# A nanobody against a Knr4/Smi1-like protein

## The starting design

The starting design is a 125-residue nanobody (VHH) that the modelling cannot place reliably on its target, a Knr4/Smi1-like domain-containing protein from Alteromonadales. All structures and effects on binding here are computational calls on a modelled interface, not measurements.

Target, possibly one domain of the full protein: METMNLYQSFVEKFAQSTATASISELESVESTLKAELPGSYKNFIASFGATHNPTLLDVTVETDSDLSDLNEFVQVSNFVKFNEMYWSGGMPRTVYAFATDCSGNAFCFELSSDIGEVFLYDTDFNELESLELTFDQLLGEYLSLVGV

Starting binder: EVQLQASGGGFVQPGGSLRLSCAASGYSFRGLTMGWFRQAPGKEREFVSAILGFSGGKTYYADSVKGRFTISRDNSKNTVYLQMNSLRAEDTATYYCAPGVYIDGEWQESFYDYWGQGTQVTVSS

Here is the predicted structure of the unmutated complex.
Amino acid sequence: METMNLYQSFVEKFAQSTATASISELESVESTLKAELPGSYKNFIASFGATHNPTLLDVTVETDSDLSDLNEFVQVSNFVKFNEMYWSGGMPRTVYAFATDCSGNAFCFELSSDIGEVFLYDTDFNELESLELTFDQLLGEYLSLVGV
Amino acid sequence: EVQLQASGGGFVQPGGSLRLSCAASGYSFRGLTMGWFRQAPGKEREFVSAILGFSGGKTYYADSVKGRFTISRDNSKNTVYLQMNSLRAEDTATYYCAPGVYIDGEWQESFYDYWGQGTQVTVSS
Repeated sequence: METMNLYQSFVEKFAQSTATASISELESVESTLKAELPGSYKNFIASFGATHNPTLLDVTVETDSDLSDLNEFVQVSNFVKFNEMYWSGGMPRTVYAFATDCSGNAFCFELSSDIGEVFLYDTDFNELESLELTFDQLLGEYLSLVGV
Repeated sequence: EVQLQASGGGFVQPGGSLRLSCAASGYSFRGLTMGWFRQAPGKEREFVSAILGFSGGKTYYADSVKGRFTISRDNSKNTVYLQMNSLRAEDTATYYCAPGVYIDGEWQESFYDYWGQGTQVTVSS
């Protein structure tokens, strides 16, 4: 219950548009990847779609945050082709991108896990780093940046 | 599984100081917004202070503790601190730490149900 309030708050504060997606589209991605997407991510996308959140850049700049802006979720209809591009460009095949920042760095989950630990792949340095947050915690931290 | 351990409580005279520590084990809470709370017997738990994870350590305080208490964190130790100065009898309580979300000036406690064990602070002459 509180998780849906978290997602709704995130969307109300930050999302300006969305690409809708169905559970069956998400299941098709799972079949193709031979992996289970995190339940939290699937719940968010099924309810709110792959949102575009362009104001998060301003928020991260104004608060002098170390957190990259969660600019745009990868559209589910293009999920696998999007990831083939990043894998071909050097992203480790142990992860897959579910969103990008405004510079094209990738927020990733691990293929081998469904707990939703988030990594950031830096395309400029070809580096992968755990944010030490789950998907839900990541959304919560953006909300805390604008708190008052 | 996340486990929180608050420590550093004790008995102190009015005007004294204590430093509380809150350590997490299991998962890193580096980057999470963390809060301190307190509860006196027969009273509701109340917000004391918060520190954001990703905004350069921006901090918030309840009016009753502003100027006397300081929250800080050491991410290398996965630990949050509460320095309590100029202690008063009304600061007597069990103190707890927890992660959470701070939306529109209000703490949102329900997202991370990890209250853990508190530490007792008793201010008495």

Numbering is sequential along each chain and follows no antibody scheme. Each design is made from, and compared with, the incumbent, meaning the best design so far.

## CDR3

Introduced into the starting design, p.Phe111Gly produces a predicted loss in binding. It removes an aromatic side chain from CDR3 and allows more backbone freedom. With neither version reliably placed, the loss cannot be traced to a contact.

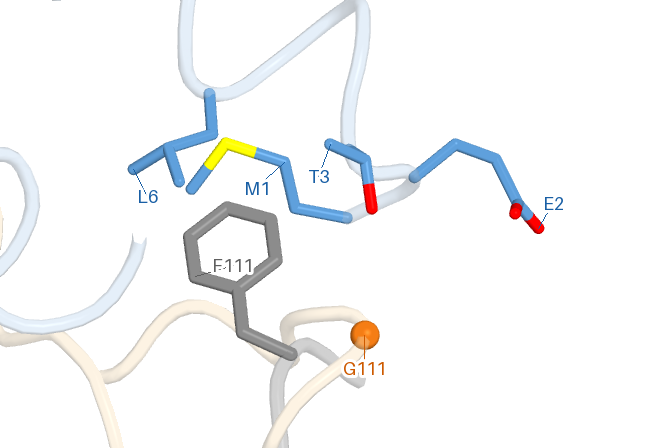
The binder's p.Phe111Gly near target Met1, Glu2, Thr3 and Leu6, with the old side chain gray, the new one orange and target residues blue. In every panel, a dashed line is a polar contact in that particular model; the description keeps to bonds found in a majority of the models.

Swap in p.Val101Ile and the nanobody ends up a weaker predicted binder. This CDR3 side chain gains just one carbon and stays branched and hydrophobic. Its position on the target remains too uncertain to explain the drop.

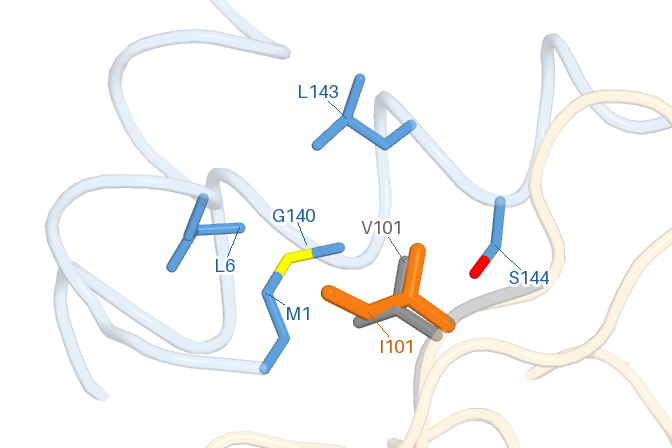
The binder's p.Val101Ile with target Leu6, Gly140, Leu143 and Ser144.

With p.Gly105Val/p.Phe111Gln, the modelled hold on the target is looser. One change restricts the CDR3 backbone and the other trades a ring for a polar amide. No dependable interface emerges, and their effects cannot be separated.

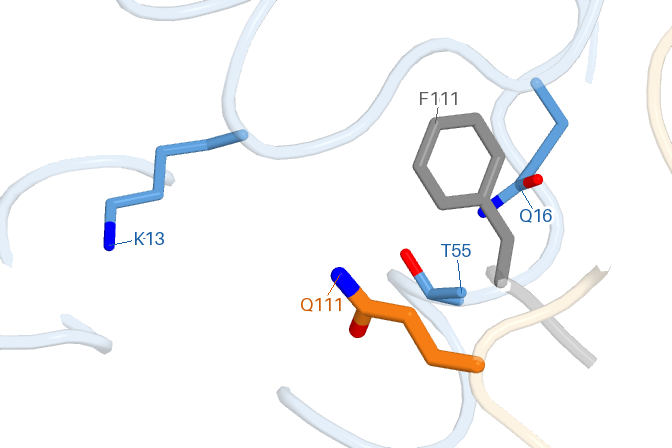
The binder's p.Phe111Gln with target Lys13, Gln16 and Thr55, the old binder laid onto the new pose.

## Across the three loops

The predicted grip of the p.Gly53His/p.Val101His variant neither tightens nor loosens. Adding an imidazole ring to both CDR2 and CDR3 leaves the docking unresolved. The two changes could each be harmless, or could offset one another.

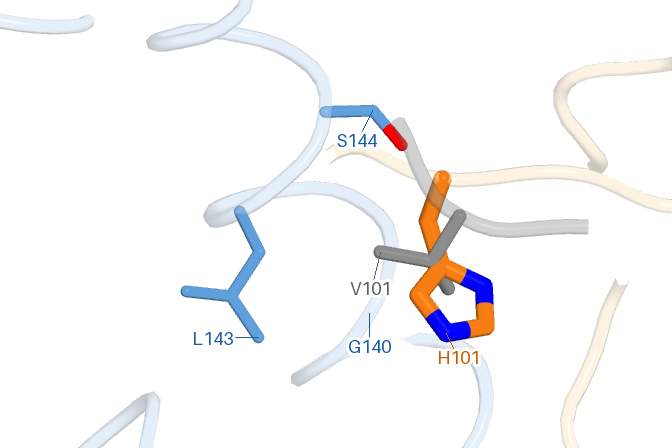
The binder's p.Val101His with target Gly140, Leu143 and Ser144.

The binder with p.Gly31Asp is a comparable hit to the incumbent in the prediction. CDR1 gains a negative charge, but no partner for it can be identified with confidence.

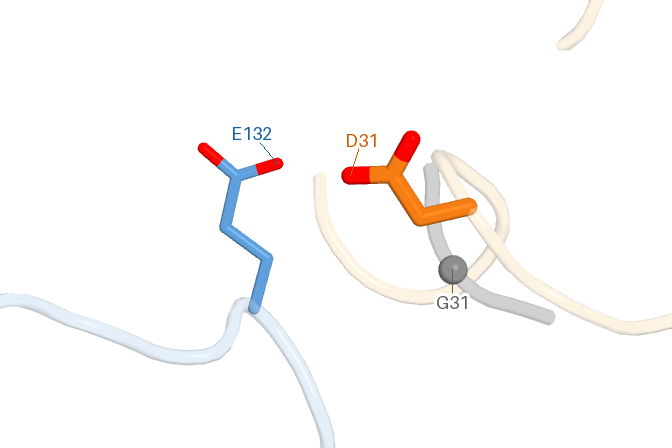
The binder's p.Gly31Asp with target Glu132.

The p.Tyr112Arg change is predicted to hurt binding. It replaces a CDR3 aromatic with a flexible cation, and the complex stays ill-defined. Although the target is rich in acidic residues, added positive charge evidently is not enough by itself.

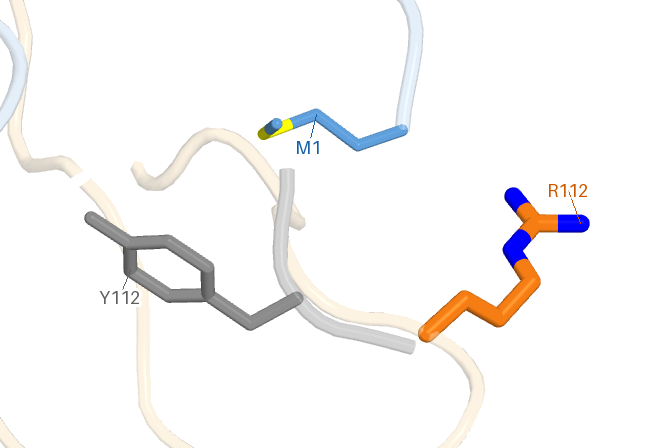
The binder's p.Tyr112Arg with target Met1, the old binder laid onto the new pose.

Introduced into the incumbent, p.Leu52Phe produces no net change in computed binding. This CDR2 position stays hydrophobic while growing larger. As the binder still has no settled location, the result says little about how much room an interface would offer.

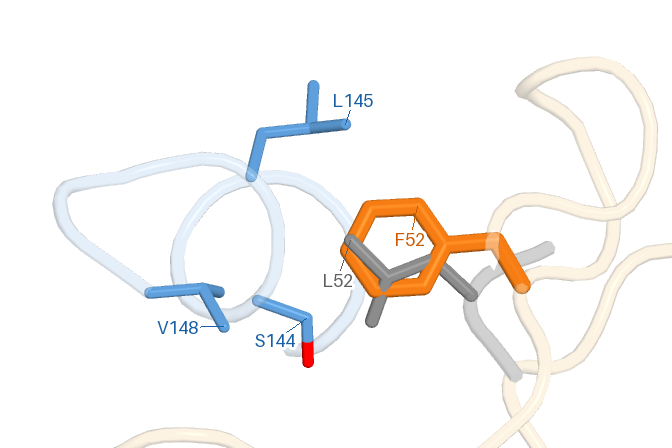
The binder's p.Leu52Phe with target Ser144, Leu145 and Val148.

Swap in p.Ser55Gln and the design is expected to bind more weakly. A short hydroxyl side chain in CDR2 becomes a longer amide, and there are no trustworthy contacts to show why that costs anything.

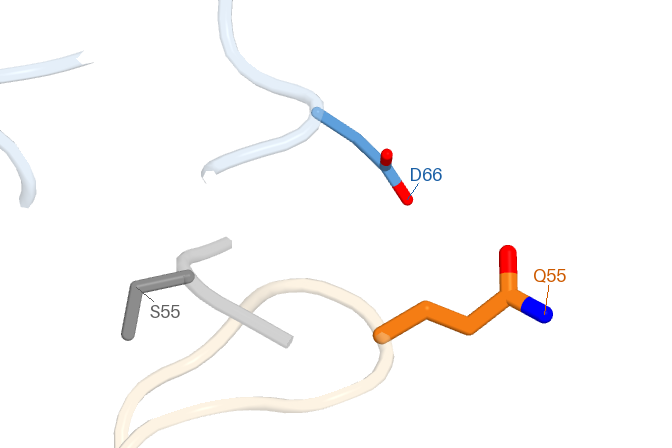
The binder's p.Ser55Gln with target Asp66, the old binder laid onto the new pose.

For p.Val101Lys/p.Ser110Ile, the computed hold is looser. The pair puts a charge at a hydrophobic CDR3 position and a hydrophobic group at a polar one. The placement is still doubtful, and either change could be responsible.

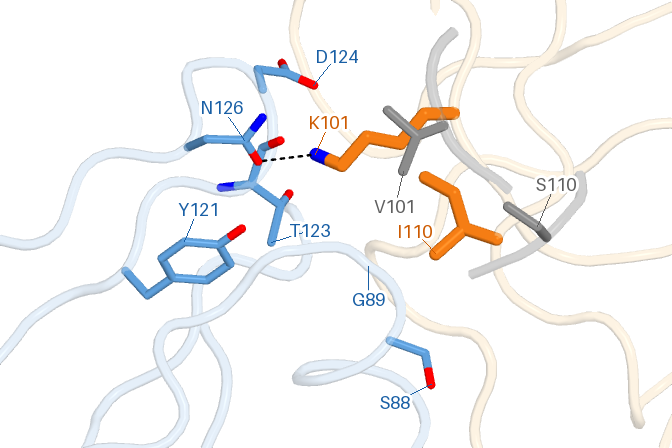
The binder's p.Val101Lys/p.Ser110Ile with target Ser88, Gly89, Tyr121, Thr123, Asp124 and Asn126, the old binder laid onto the new pose.

The modelled grip of the p.Gly105Tyr variant loosens, with the docking again uncertain. Both designs that replace Gly105 fare worse, so CDR3 may need glycine's flexibility here, although the earlier one also altered position 111.

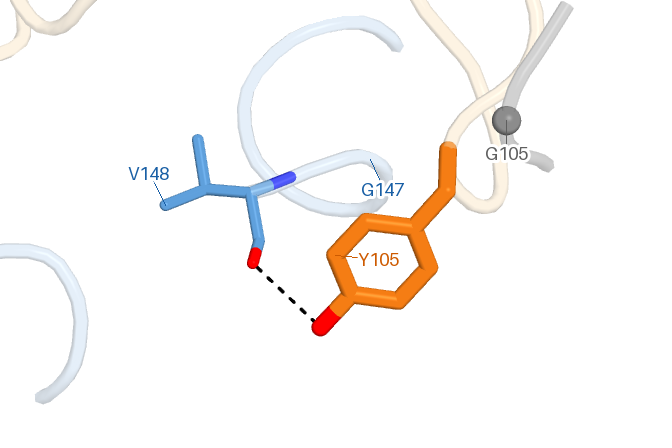
The binder's p.Gly105Tyr with target Gly147 and Val148.

The binder with p.Phe54Arg/p.Asp104Glu is predicted to be a far stronger hit than the starting design, and becomes the incumbent. A well-defined interface now appears. In CDR2, Arg54 forms a salt bridge with target Asp66 and a hydrogen bond to the backbone of Leu131. Its own backbone hydrogen-bonds to Ser65 and to the backbone of Asp66, and it rests against Leu67, Leu133 and Glu141.

Arginine plausibly suits this site because its long stem can lie along leucines while its charged tip reaches an acid and a backbone carbonyl, which phenylalanine cannot bond to in the same way. In CDR3, Glu104 lies against target Val146 and makes a backbone-to-backbone hydrogen bond with it. The changes arrive together, so this design cannot divide the credit.

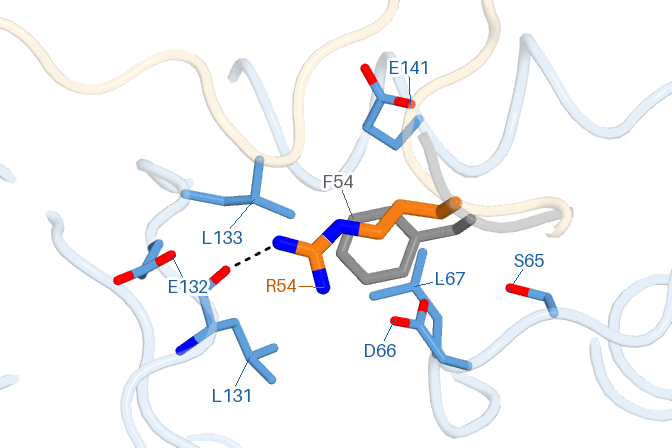
The binder's p.Phe54Arg with target Ser65, Asp66, Leu67, Leu131, Leu133 and Glu141.

## The target's C-terminal helix and tail

The p.Val101Tyr change hurts predicted binding. Val101 sits against target Gly140, where the absence of a side chain lets it approach the helix closely. Tyrosine keeps that contact and also reaches Leu6 and Leu143.

Elsewhere, binder Tyr102 and Gly105 pick up contacts with target Gly147, while binder Lys58 loses Val148 and Glu104 no longer lies against Val146. The ring seems to be accommodated by shifting the loop, and its wider reach does not repay the disturbance.

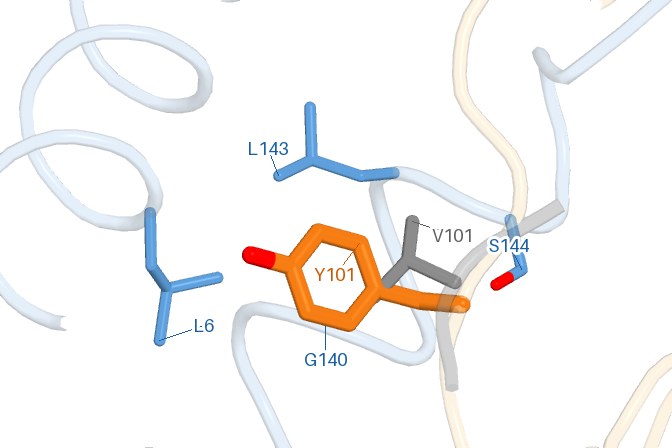
The binder's p.Val101Tyr with target Leu6, Gly140, Leu143 and Ser144.

Introduced into the incumbent, p.Ile103Leu produces a gain in predicted binding and is carried forward. Ile103 in CDR3 touches target Leu143, whereas leucine touches Lys13 and Val146 as well. The two side chains are the same size, but leucine branches farther from the backbone. That shape probably fits better among the hydrophobic groups and the lysine's aliphatic stem.

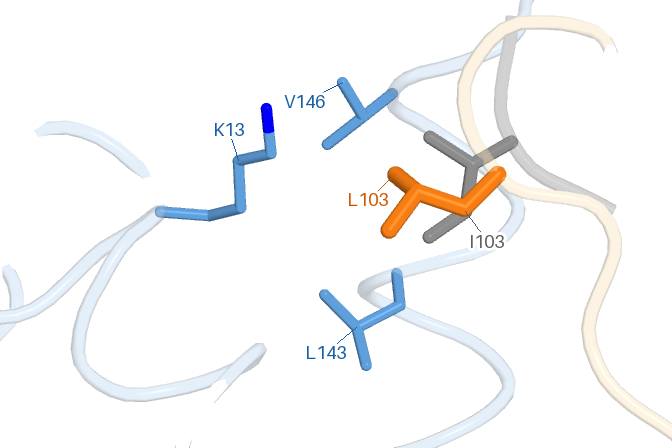
The binder's p.Ile103Leu with target Lys13, Leu143 and Val146.

Swap in p.Leu52Tyr and the nanobody ends up a much weaker binder in the model. Leu52 rests on target Ser144. Tyrosine keeps that contact, adds a hydrogen bond to the Ser144 backbone and reaches Leu145. Binder Tyr60 and Tyr102 also gain contacts, with Val148 and Ser144 respectively.

The cost appears two residues along. Arg54 moves against target Asp66 but loses its backbone hydrogen bond to Ser65 and its contact with Leu133 and Glu141. A likely reading is that seating the phenol pulls CDR2 out of its preferred position. Phenylalanine was neutral here, but it lacks the hydroxyl and was tried before there was a defined fit to disturb.

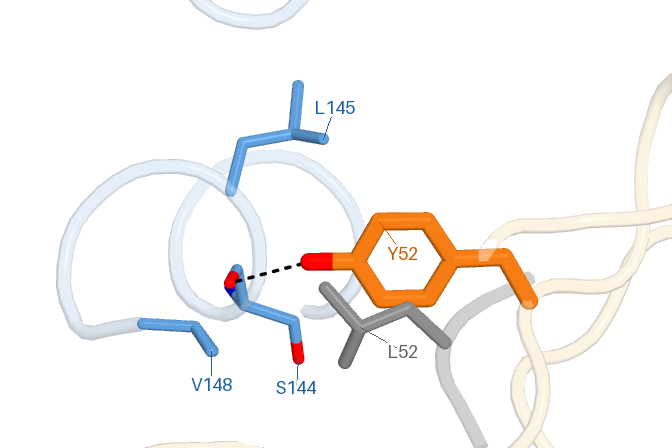
The binder's p.Leu52Tyr with target Ser144, Leu145 and Val148.

With p.Tyr102Ala, the predicted hold is tighter, and this design becomes the incumbent. Tyr102 hydrogen-bonds to target Ser144 through its backbone, so the bond survives removal of the ring. Alanine also nestles against Gly147.

Binder Leu52 now reaches Leu145, Trp107 meets Ser144, and Arg54 gains a backbone-to-backbone bond with Asp66 that the previous incumbent lacked. In exchange, Lys58 loses Val148, and Leu103 loses Leu143 and Val146. The smaller residue apparently lets both loops settle more favorably around the end of the helix.

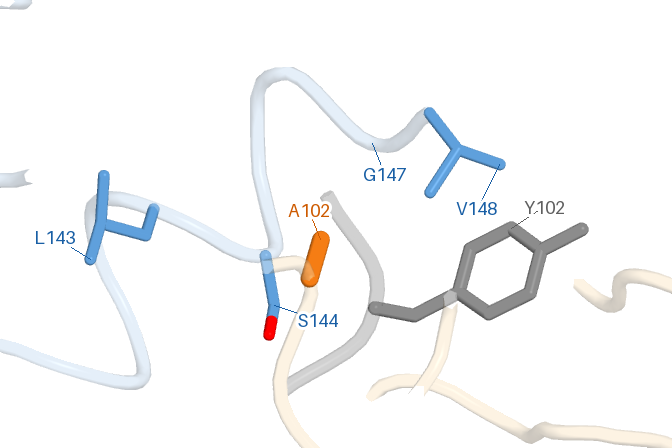
The binder's p.Tyr102Ala with target Leu143, Ser144, Gly147 and Val148.

## The Asp66 loop and the helix face

The computed grip of the p.Arg54Tyr variant loosens sharply. In the incumbent, Arg54 bridges the target's Ser65–Leu67 and Leu131–Leu133 loops through its salt bridge, hydrogen bonds and contact with the leucines. With tyrosine, the binder can no longer be placed with confidence.

Glu104 is still present, so it cannot sustain the interface in the arginine's absence. Both aromatics seen at position 54 leave the docking unresolved, which suggests that the site needs arginine's charge and reach.

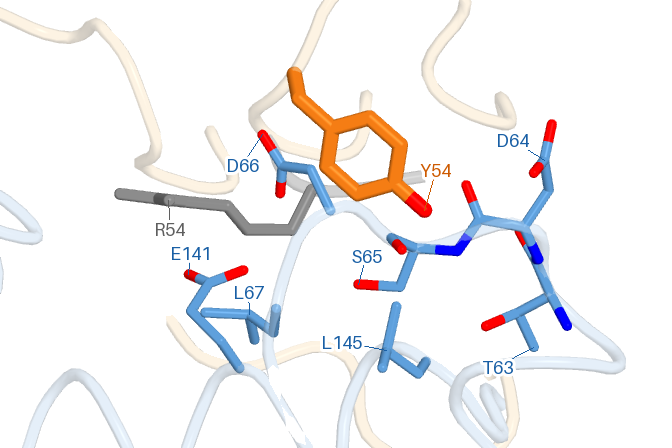
The binder's p.Arg54Tyr with target Ser65, Asp66, Leu67 and Glu141, the variant laid onto the earlier design's pose.

The binder with p.Val101Tyr, now alongside Ala102 and Leu103, is a far weaker predicted hit than the incumbent. Tyrosine again extends valine's contact with target Gly140 to Leu6 and Leu143, and these contacts do not account for the drop. Shrinking the neighbor at 102 has not made the ring acceptable. Together with the earlier isoleucine result, this points to a preference for a compact residue, though the neutral histidine pair leaves some doubt.

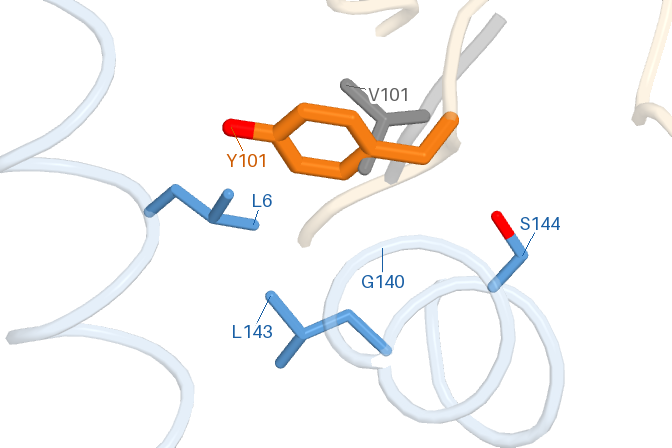
The binder's p.Val101Tyr with target Leu6, Gly140, Leu143 and Ser144.

The p.Gly100Leu change hurts predicted binding severely. Gly100 in CDR3 only grazes target Ser144, and leucine merely brushes Glu141 and Ser144. Such slight contacts do not explain so large a loss. Glycine may permit a backbone shape, or a close fit within the nanobody, that leucine cannot.

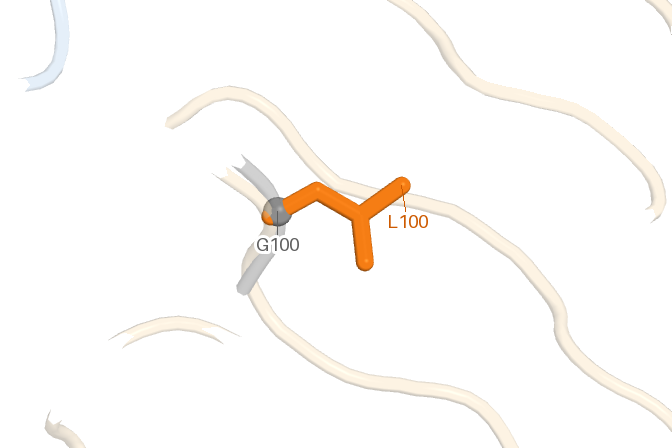
Close-up of the binder's p.Gly100Leu, with no target residue near enough to be drawn.

## What the target wants

The best design overall carries p.Phe54Arg/p.Tyr102Ala/p.Ile103Leu/p.Asp104Glu. It is predicted to bind far better than the starting design, with a confidently modelled interface.

Final binder: EVQLQASGGGFVQPGGSLRLSCAASGYSFRGLTMGWFRQAPGKEREFVSAILGRSGGKTYYADSVKGRFTISRDNSKNTVYLQMNSLRAEDTATYYCAPGVALEGEWQESFYDYWGQGTQVTVSS

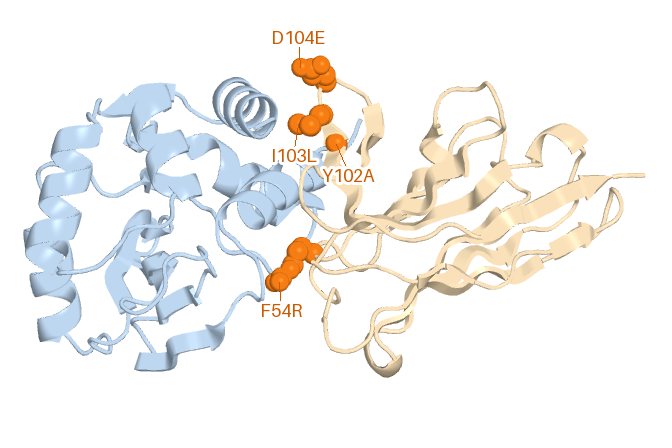
The whole final complex, with the target pale blue, the binder pale orange and side chains that differ from the start shown as orange spheres.

The predictions favor, above all, arginine at binder position 54, pairing with target Asp66 and lying between Leu67 and Leu133. Beside it, they favor Leu52 against target Ser144 and Leu145, and Ser55, which hydrogen-bonds to the backbone of Thr63.

Along the target's C-terminal helix and tail, they favor small CDR3 residues: glycine at 100, valine at 101 over target Gly140, and alanine at 102, with its backbone bonded to Ser144. Leucine is preferred to isoleucine at 103, although its contacts shift afterwards. Glu104 is retained, but its own contribution is untested.

Unchanged residues complete the modelled interface. In CDR1, Arg30 forms a salt bridge with target Glu132, Leu32 lies against Leu133 and Gln137, and Thr33 hydrogen-bonds to Glu141. In CDR3, Trp107 covers target Ser144 and Val148, Phe111 meets Glu2, Tyr112 rests on Asp136 and Gln137, and Tyr114 hydrogen-bonds to Gln137. The early losses at 111 and 112 are consistent with keeping those rings.

The predictions disfavor aromatics at 54, tyrosine at 52 or 101, leucine at 100 and, less certainly, replacing Gly105. Extra contacts from a larger side chain appear to be a poor trade when they disturb Arg54 or the close fit of CDR3 against the helix.